The target is the C-terminal domain of a TonB family protein from Prevotella: MKKSTLTFLFLMSVFASIQAQTAGMPADTTKIYRVIDKMPQYPGGQGALRAFLVSNLHYPVIAEKSGVQGRVVMKFTVGKDGSIRNLSAADCKITDYDKKVFNRLTAGEQERLRKACAKGFAKEAVRVVRAMPKWEPAEMDGEKVDVAFSLPVSFRLK

The starting design is a minibinder of 79 residues: MKIKLHKKPEKKISNDGDEYYNVAVEYEGKIYVLQLSDPDEDIEKALKWFLKPPIDIDDDDDDDDDEFVKKMKKFLEKL

Backbone model:
């Protein structure tokens, strides 16, 4: 009973925590920090990234017709050469759905529909991230470095 | 879990206009840029979440899902 009952509800609560106190993090065992000088960046910055996603995301048909909305968190490495590597979908959270549609389904059908939509969102997010140009790599002490990166990709109707 | 902070949480805007925060950390010699829902979120928890296995989008029973999707599309066409 642990896995399937936990997944959807816990994802909402993982990100809202007062325990994200950074004051105690650094630590005592790592007094020598290498401070990152430049975060990895989509070429043109956050605004260009948003514009690219808005322009290139295709809404999965089954999700659109059932009113399902969601958010995919993508994971990938931005290499020091700007390449995107190790691309995967970390999670997909369903954030809304058409209750008139869902109320006509059995609980089993509802679960299958949510899973189908989440898979569709994840597949589309993978396609779009894979289609991106090279990123501007992160820099640390004047050198380009690899960074493991997470990026939210949202599917919202309107 | 031994986590070094490289950069404070920085506000970002998603493609749908929602706010989130990026934070840069180091763990076991690798650098991660994590996303947080708010700047006070537990970074250790966020990193553990990042490290979980990804969704397997290639390994589902596509045949069963395809049949269900066909039935659902047909049902939805009537709406």

The site has several parts. Binder strand 4 pairs with the target strand around A148 and S150, while strand 1 lies along the target loop from Y33 to M39. The binder turn after strand 2 approaches target R50, R71, S154 and R156, and helix 2 rests against target helices around I62 and R112. All structures and binding effects here are computed, and none is measured. Each candidate is made from, and compared with, the leading design at that point, called the parent.

Q: What happens when binder substitutions S14F and V33A are made together?

A: They give a large predicted loss. V33, on strand 4, nestles among target M39, P40, V147 and F149. Alanine keeps only F149 and the backbone pairing with A148, probably leaving a hollow. On strand 2, F14 touches target P152 but lacks the backbone hydrogen bond that S14 makes to R50. Either change could be responsible.

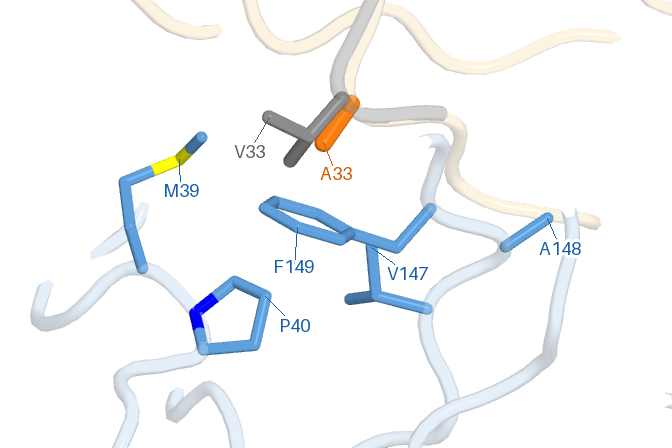
V33A beside target M39, P40, V147, A148 and F149, with the old side chain gray, the new one orange and target residues blue. Here and below, any dashes link polar atoms that lie close in one sampled model; some don't hold up in repeat predictions, and the text doesn't count them.

Q: How does L51V, in binder helix 1, fare?

A: The predicted loss is large. Leucine only grazes target K75, valine makes no lasting contact, and binder I55 loses touch with target A90. These small changes hardly explain the result. Valine, branched close to the backbone, may suit the helix less well.

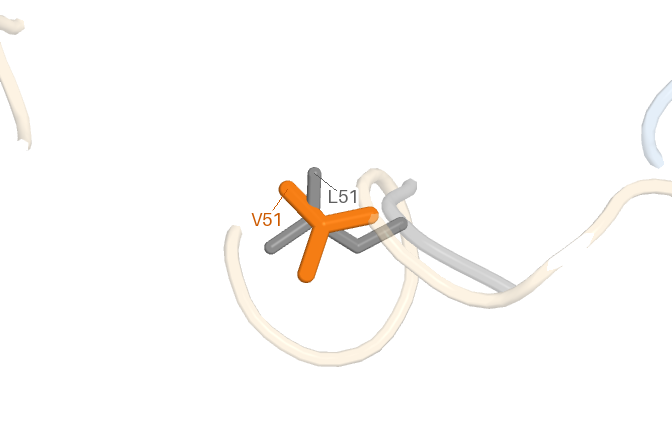
L51V, with no target residue near enough to draw.

Q: What comes of pairing N15E with I55K, both in binder loops?

A: A large loss is predicted. N15 touches target L53 and S154 and hydrogen bonds to the S154 backbone, whereas glutamate merely brushes Q46 and G47. I55 lies along target A89 to C92, but lysine gives up that packing and moves its backbone pairing from A89 to A90. The binder repositions, and the two effects cannot be separated.

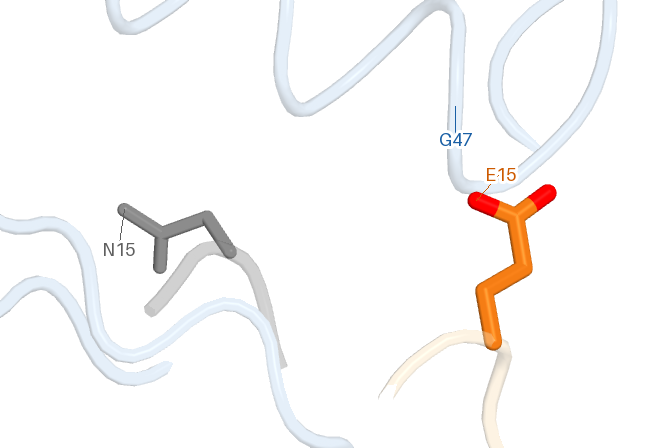
N15E near target G47, with the old binder overlaid on the new pose.

Q: What does S14D do on binder strand 2?

A: It brings a predicted gain. Aspartate preserves the backbone hydrogen bond to target R50 and adds a salt bridge with R71. A negative charge plausibly suits this arginine-rich patch. The candidate becomes the parent, so D14 is carried forward.

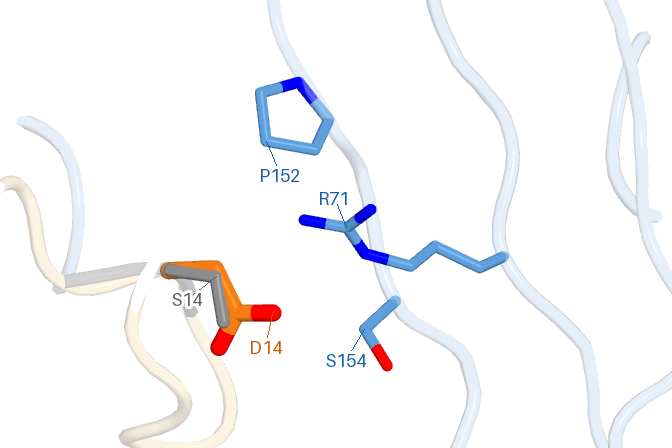
S14D with target R71, P152 and S154.

Q: How do K12M and N15D perform together?

A: The pair shows a large predicted loss. K12, on binder strand 2, has only a faint contact with target Q46, and methionine has none that persists. D15 forms a salt bridge with target R50 but abandons L53 and S154, while binder I13 and D14 lose backbone hydrogen bonds to the target. The new charge pair may draw the turn out of place.

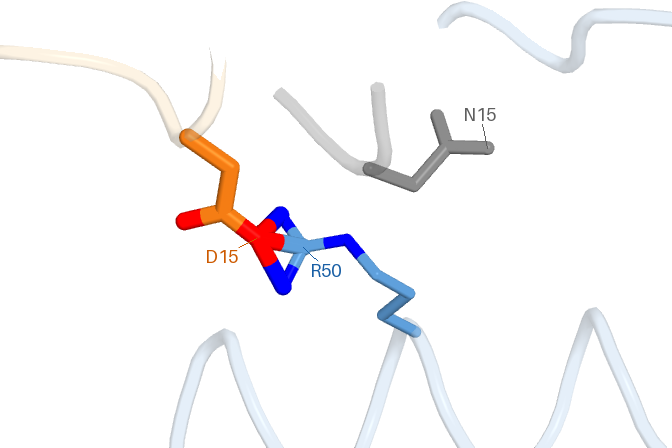
N15D beside target R50, with the old binder superimposed on the new pose.

Q: What is the effect of H6Q on binder strand 1?

A: The result is a large predicted loss. Histidine rests against target R34, while glutamine just skims Y33 and V35. Next door, binder L5 loses its backbone pairing with target Y33, and K7 leaves target M39. A flexible polar side chain seems to hold this strand less well than the ring does.

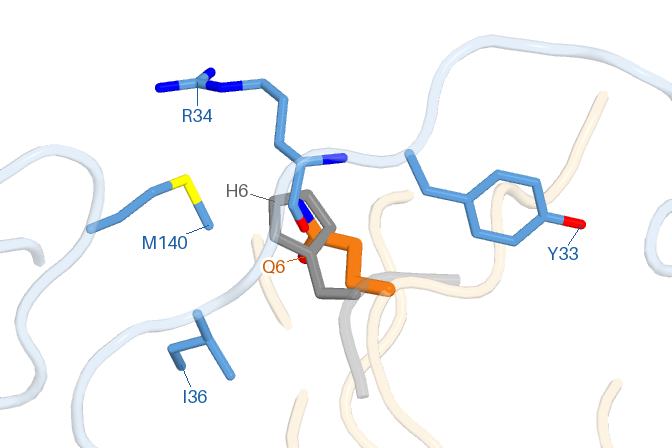
H6Q among target Y33, R34, I36 and M140.

Q: And I3K with H6K, near the binder's N-terminus?

A: Here the predicted loss is large. I3 touches target T29 and H6 touches R34, but neither lysine finds a stable partner. The binder settles differently, and L5 no longer pairs with target Y33. Positive charge near target K31 and R34 may be unwelcome, though neither substitution is tested alone.

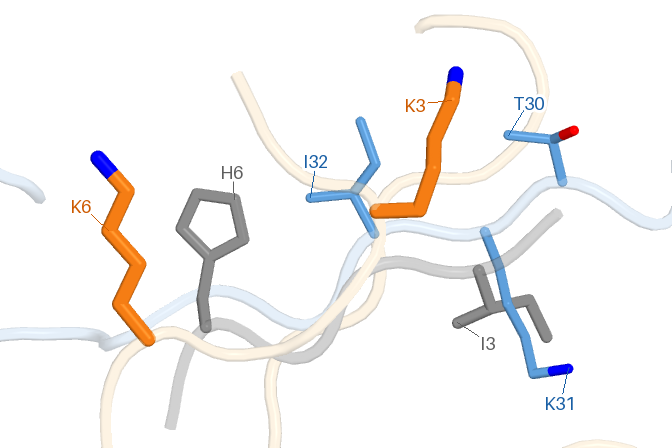
H6K and I3K with target T30, K31 and I32, the old binder laid over the new pose.

Q: Where does I3R combined with D65Q lead?

A: It leads to a large predicted loss. Arginine gives up the contact of binder I3 with target T29. In helix 2, Q65 replaces a salt bridge to target R112 with hydrogen bonding, which is usually the weaker attraction. The binder also moves, and strand 1 loses contacts with target Y33 and R34. Both ends of the interface change, so the cause stays open.

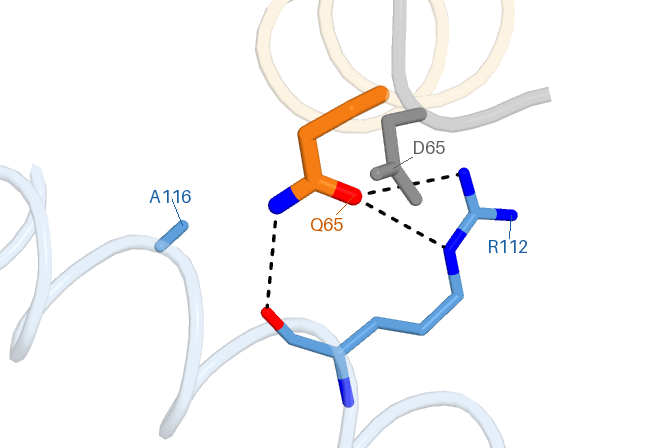
D65Q beside target R112 and A116.

Q: What about I43T in binder helix 1 with F75R in helix 2?

A: The prediction is essentially unchanged, and the parent stays. Threonine drops a marginal contact with target T29. At position 75, a ring lying against target R104 gives way to an arginine that forms a salt bridge with E109. The new charge pair may offset the lost packing, or neither may matter much.

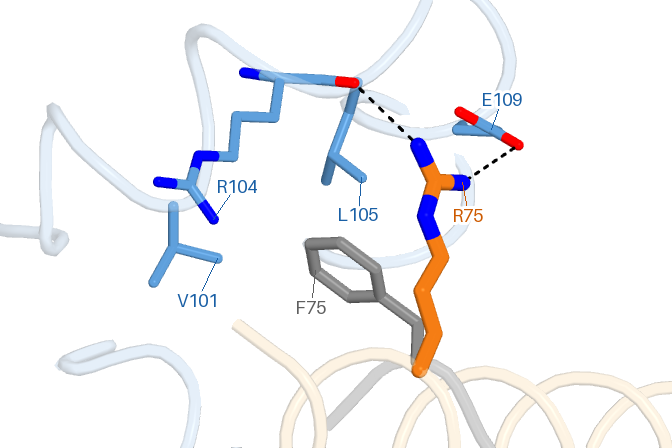
F75R among target V101, R104, L105 and E109.

Q: What does F75L do by itself?

A: Neither a gain nor a loss is predicted, so F75 remains. Leucine makes only glancing contact with target R104 and L105, where phenylalanine rests firmly on R104. The aromatic ring therefore appears dispensable.

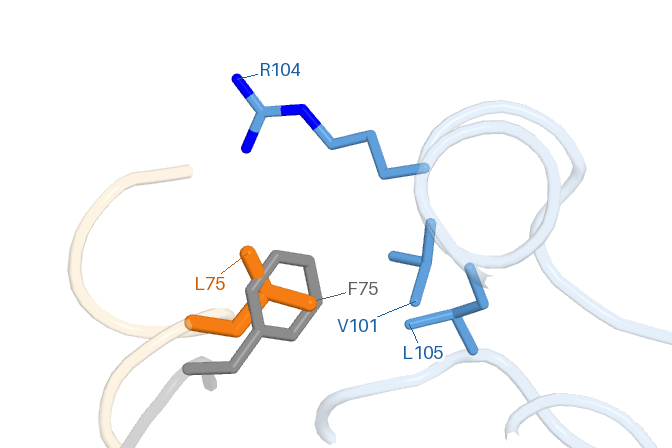
F75L with target V101, R104 and L105.

Q: How does the binder respond to N15Q plus F75Q?

A: It takes a large predicted loss. Q15 keeps the asparagine's contacts with target L53 and S154, hydrogen bond included, and also reaches R50. Q75 lets go of target R104, and the distant binder L5 loses its pairing with target Y33. Since the turn keeps its contacts and position 75 tolerates other changes, the size of the loss is hard to explain.

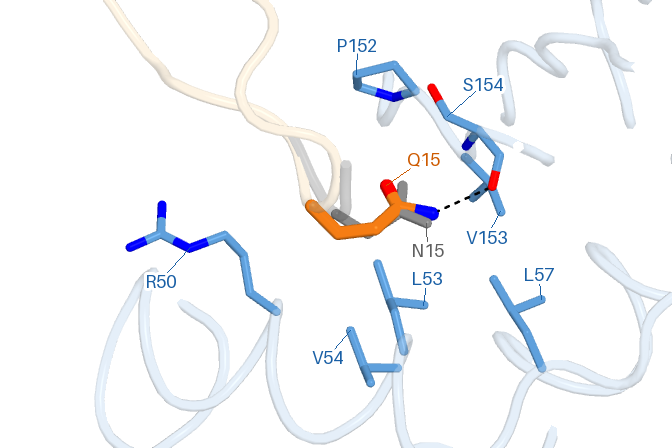
N15Q with target R50, L53, V54 and S154.

Q: What follows from L5Y together with N15V?

A: A large predicted loss follows. On binder strand 1, tyrosine retains the backbone pairing with target Y33 but loses leucine's contacts with K31 and I32. Valine has no amide to bond with the target S154 backbone and only just reaches R50. The binder sits differently, and either substitution may contribute.

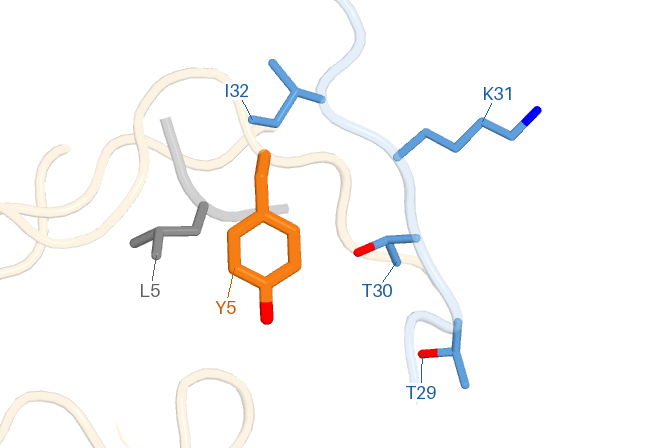
L5Y near target T29, T30, K31 and I32.

Q: What if N15Q is paired with L76I?

A: This gives a plain predicted loss. Q15 again bonds to the target S154 backbone and touches L53, now adding R50 and V54. In binder helix 2, isoleucine meets the same target residues as leucine: K65, S66 and V101. The contacts offer no explanation, although the recurrence of N15Q hints that a longer amide fits the turn less well.

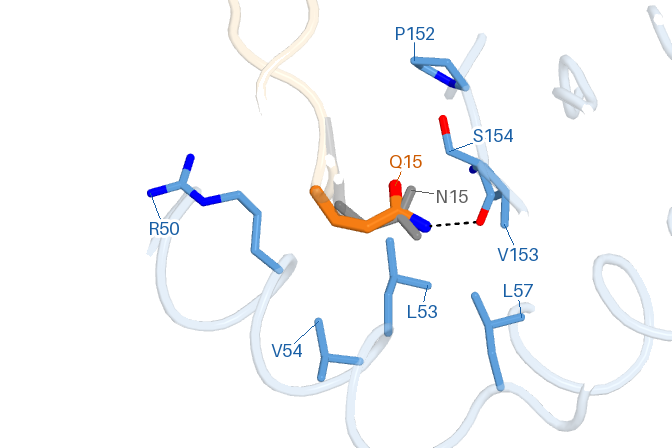
N15Q among target R50, L53, V54, L57 and S154.

Q: How does K52Q, in the loop after binder helix 1, turn out?

A: The prediction stays about level, and the substitution is not kept. Both residues hydrogen bond to target K75 through their own backbone, which probably explains why the side chain matters little. A new hydrogen bond from binder Q35 to target R71 brings no evident benefit.

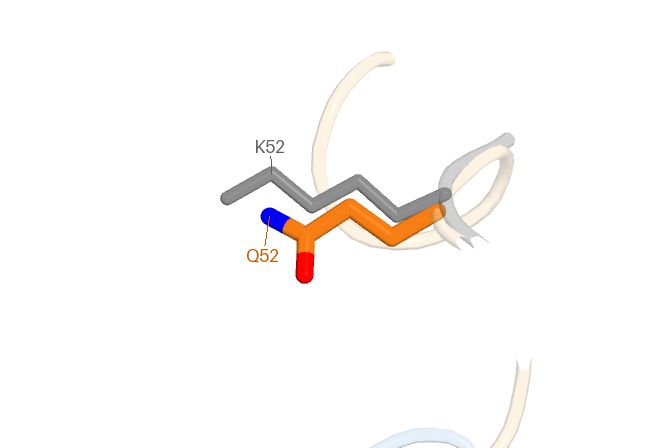
K52Q, with no target residue close enough to be shown.

Q: What is the outcome of Y20S with I43V?

A: The outcome is a plain predicted loss. Y20, on binder strand 3, hydrogen bonds to target Q46 and leans on P152, while the much shorter serine does neither. Binder V33 also loses its backbone pairing with target S150. V43 sheds only a faint contact with target T29, so the missing tyrosine is the likelier cause, though it is not isolated.

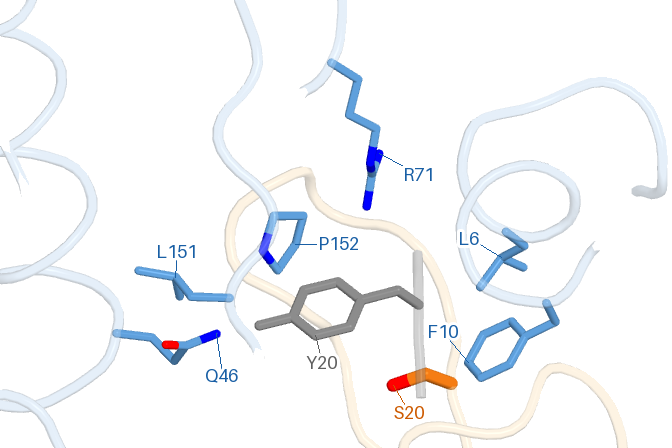
Y20S with target Q46, R71, L151 and P152.

Q: What does N15D do on its own?

A: A large loss is predicted. Aspartate again exchanges target L53 and S154 for a salt bridge with R50. The binder shifts, and I13 and D14 lose their backbone hydrogen bonds to target Q46 and R50. This substitution thus suffices for a loss without K12M. Aspartate matches asparagine in size but lacks its hydrogen bond donor, which probably helps anchor the turn.

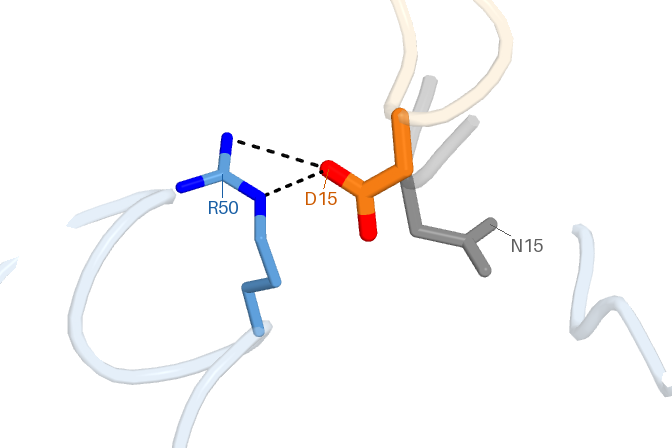
N15D next to target R50, with the old binder placed over the new pose.

Q: How do K12P and D16S fare as a pair?

A: They produce a large predicted loss. D16, in the binder turn, hydrogen bonds to target S154 and forms a salt bridge with R156. Serine keeps neither and only skims R50. Proline drops the slight contact with target Q46 and may distort strand 2. The binder moves, and D18 loses its own salt bridge to target R156. Either change could start this.

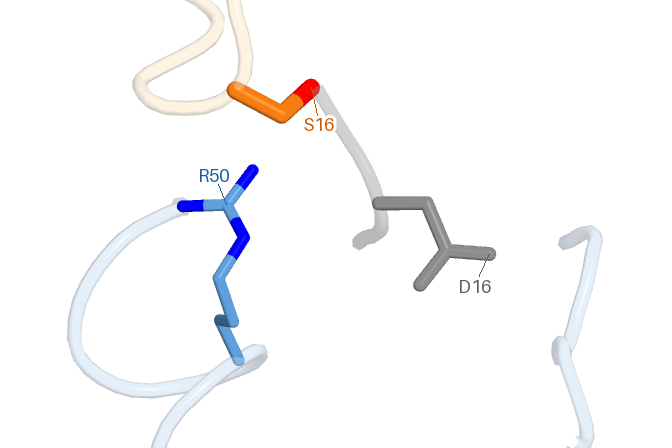
D16S near target R50, with the old binder overlaid on the new pose.

Q: What happens with H6L and K73L?

A: Together they give a predicted gain. On binder strand 1, L6 keeps the contact with target R34 and adds I36 and M140. In helix 2, K73 has no lasting partner, whereas L73 lies against target V61, I62 and K65. Both leucines plausibly help by covering nonpolar surface, but neither can be credited alone. Both are kept.

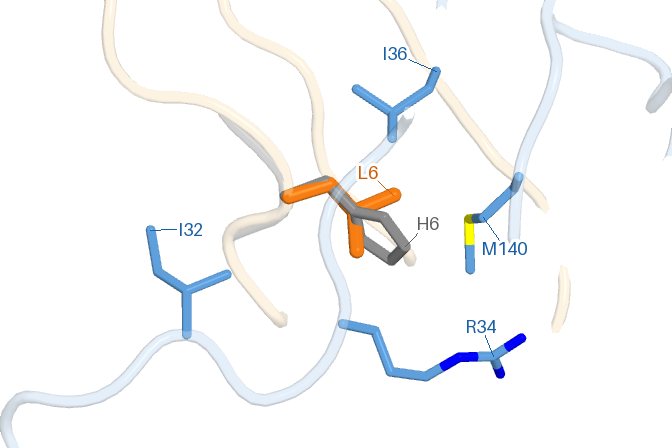
H6L among target I32, R34, I36 and M140.

That candidate is the best overall. It carries H6L, S14D and K73L, shows a predicted gain over the start, and has a confidently modelled interface.

Its sequence is: MKIKLLKKPEKKIDNDGDEYYNVAVEYEGKIYVLQLSDPDEDIEKALKWFLKPPIDIDDDDDDDDDEFVKKMLKFLEKL

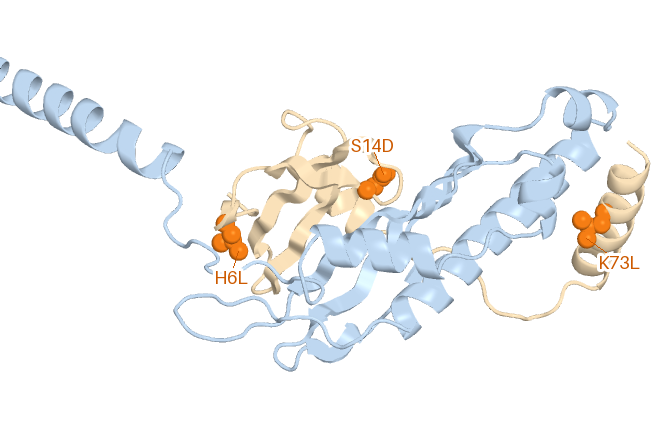
The whole final complex, with the target pale blue, the binder pale orange and side chains that differ from the start as orange spheres.

For this target, the predictions favor a paired strand backed by nonpolar side chains. Binder I31 and V33 pair with target A148 and S150 and cover the surface around M39 and V147, with F50 alongside and I55 against target A89 to C92. Leucine appears to suit binder position 6, and in helix 2, F68, M72, L73 and L76 supply further nonpolar contact.

At the turn, the predictions favor precise polar chemistry: asparagine at binder position 15, aspartates at 16 and 18 facing target R156, and tyrosine at 20. Aspartate is also preferred at 14, although its salt bridge with target R71 is not evident in the final model. Positions 52 and 75 allow some variation.

The predictions disfavor N15D, H6Q and L51V, each costly alone, and every candidate that replaces N15 does worse. On the weaker evidence of paired substitutions, they also discourage positive charge at binder positions 3, 6 and 55, and smaller side chains at 16, 20 and 33. A new salt bridge seems a poor trade when it displaces the hydrogen bonds holding the turn.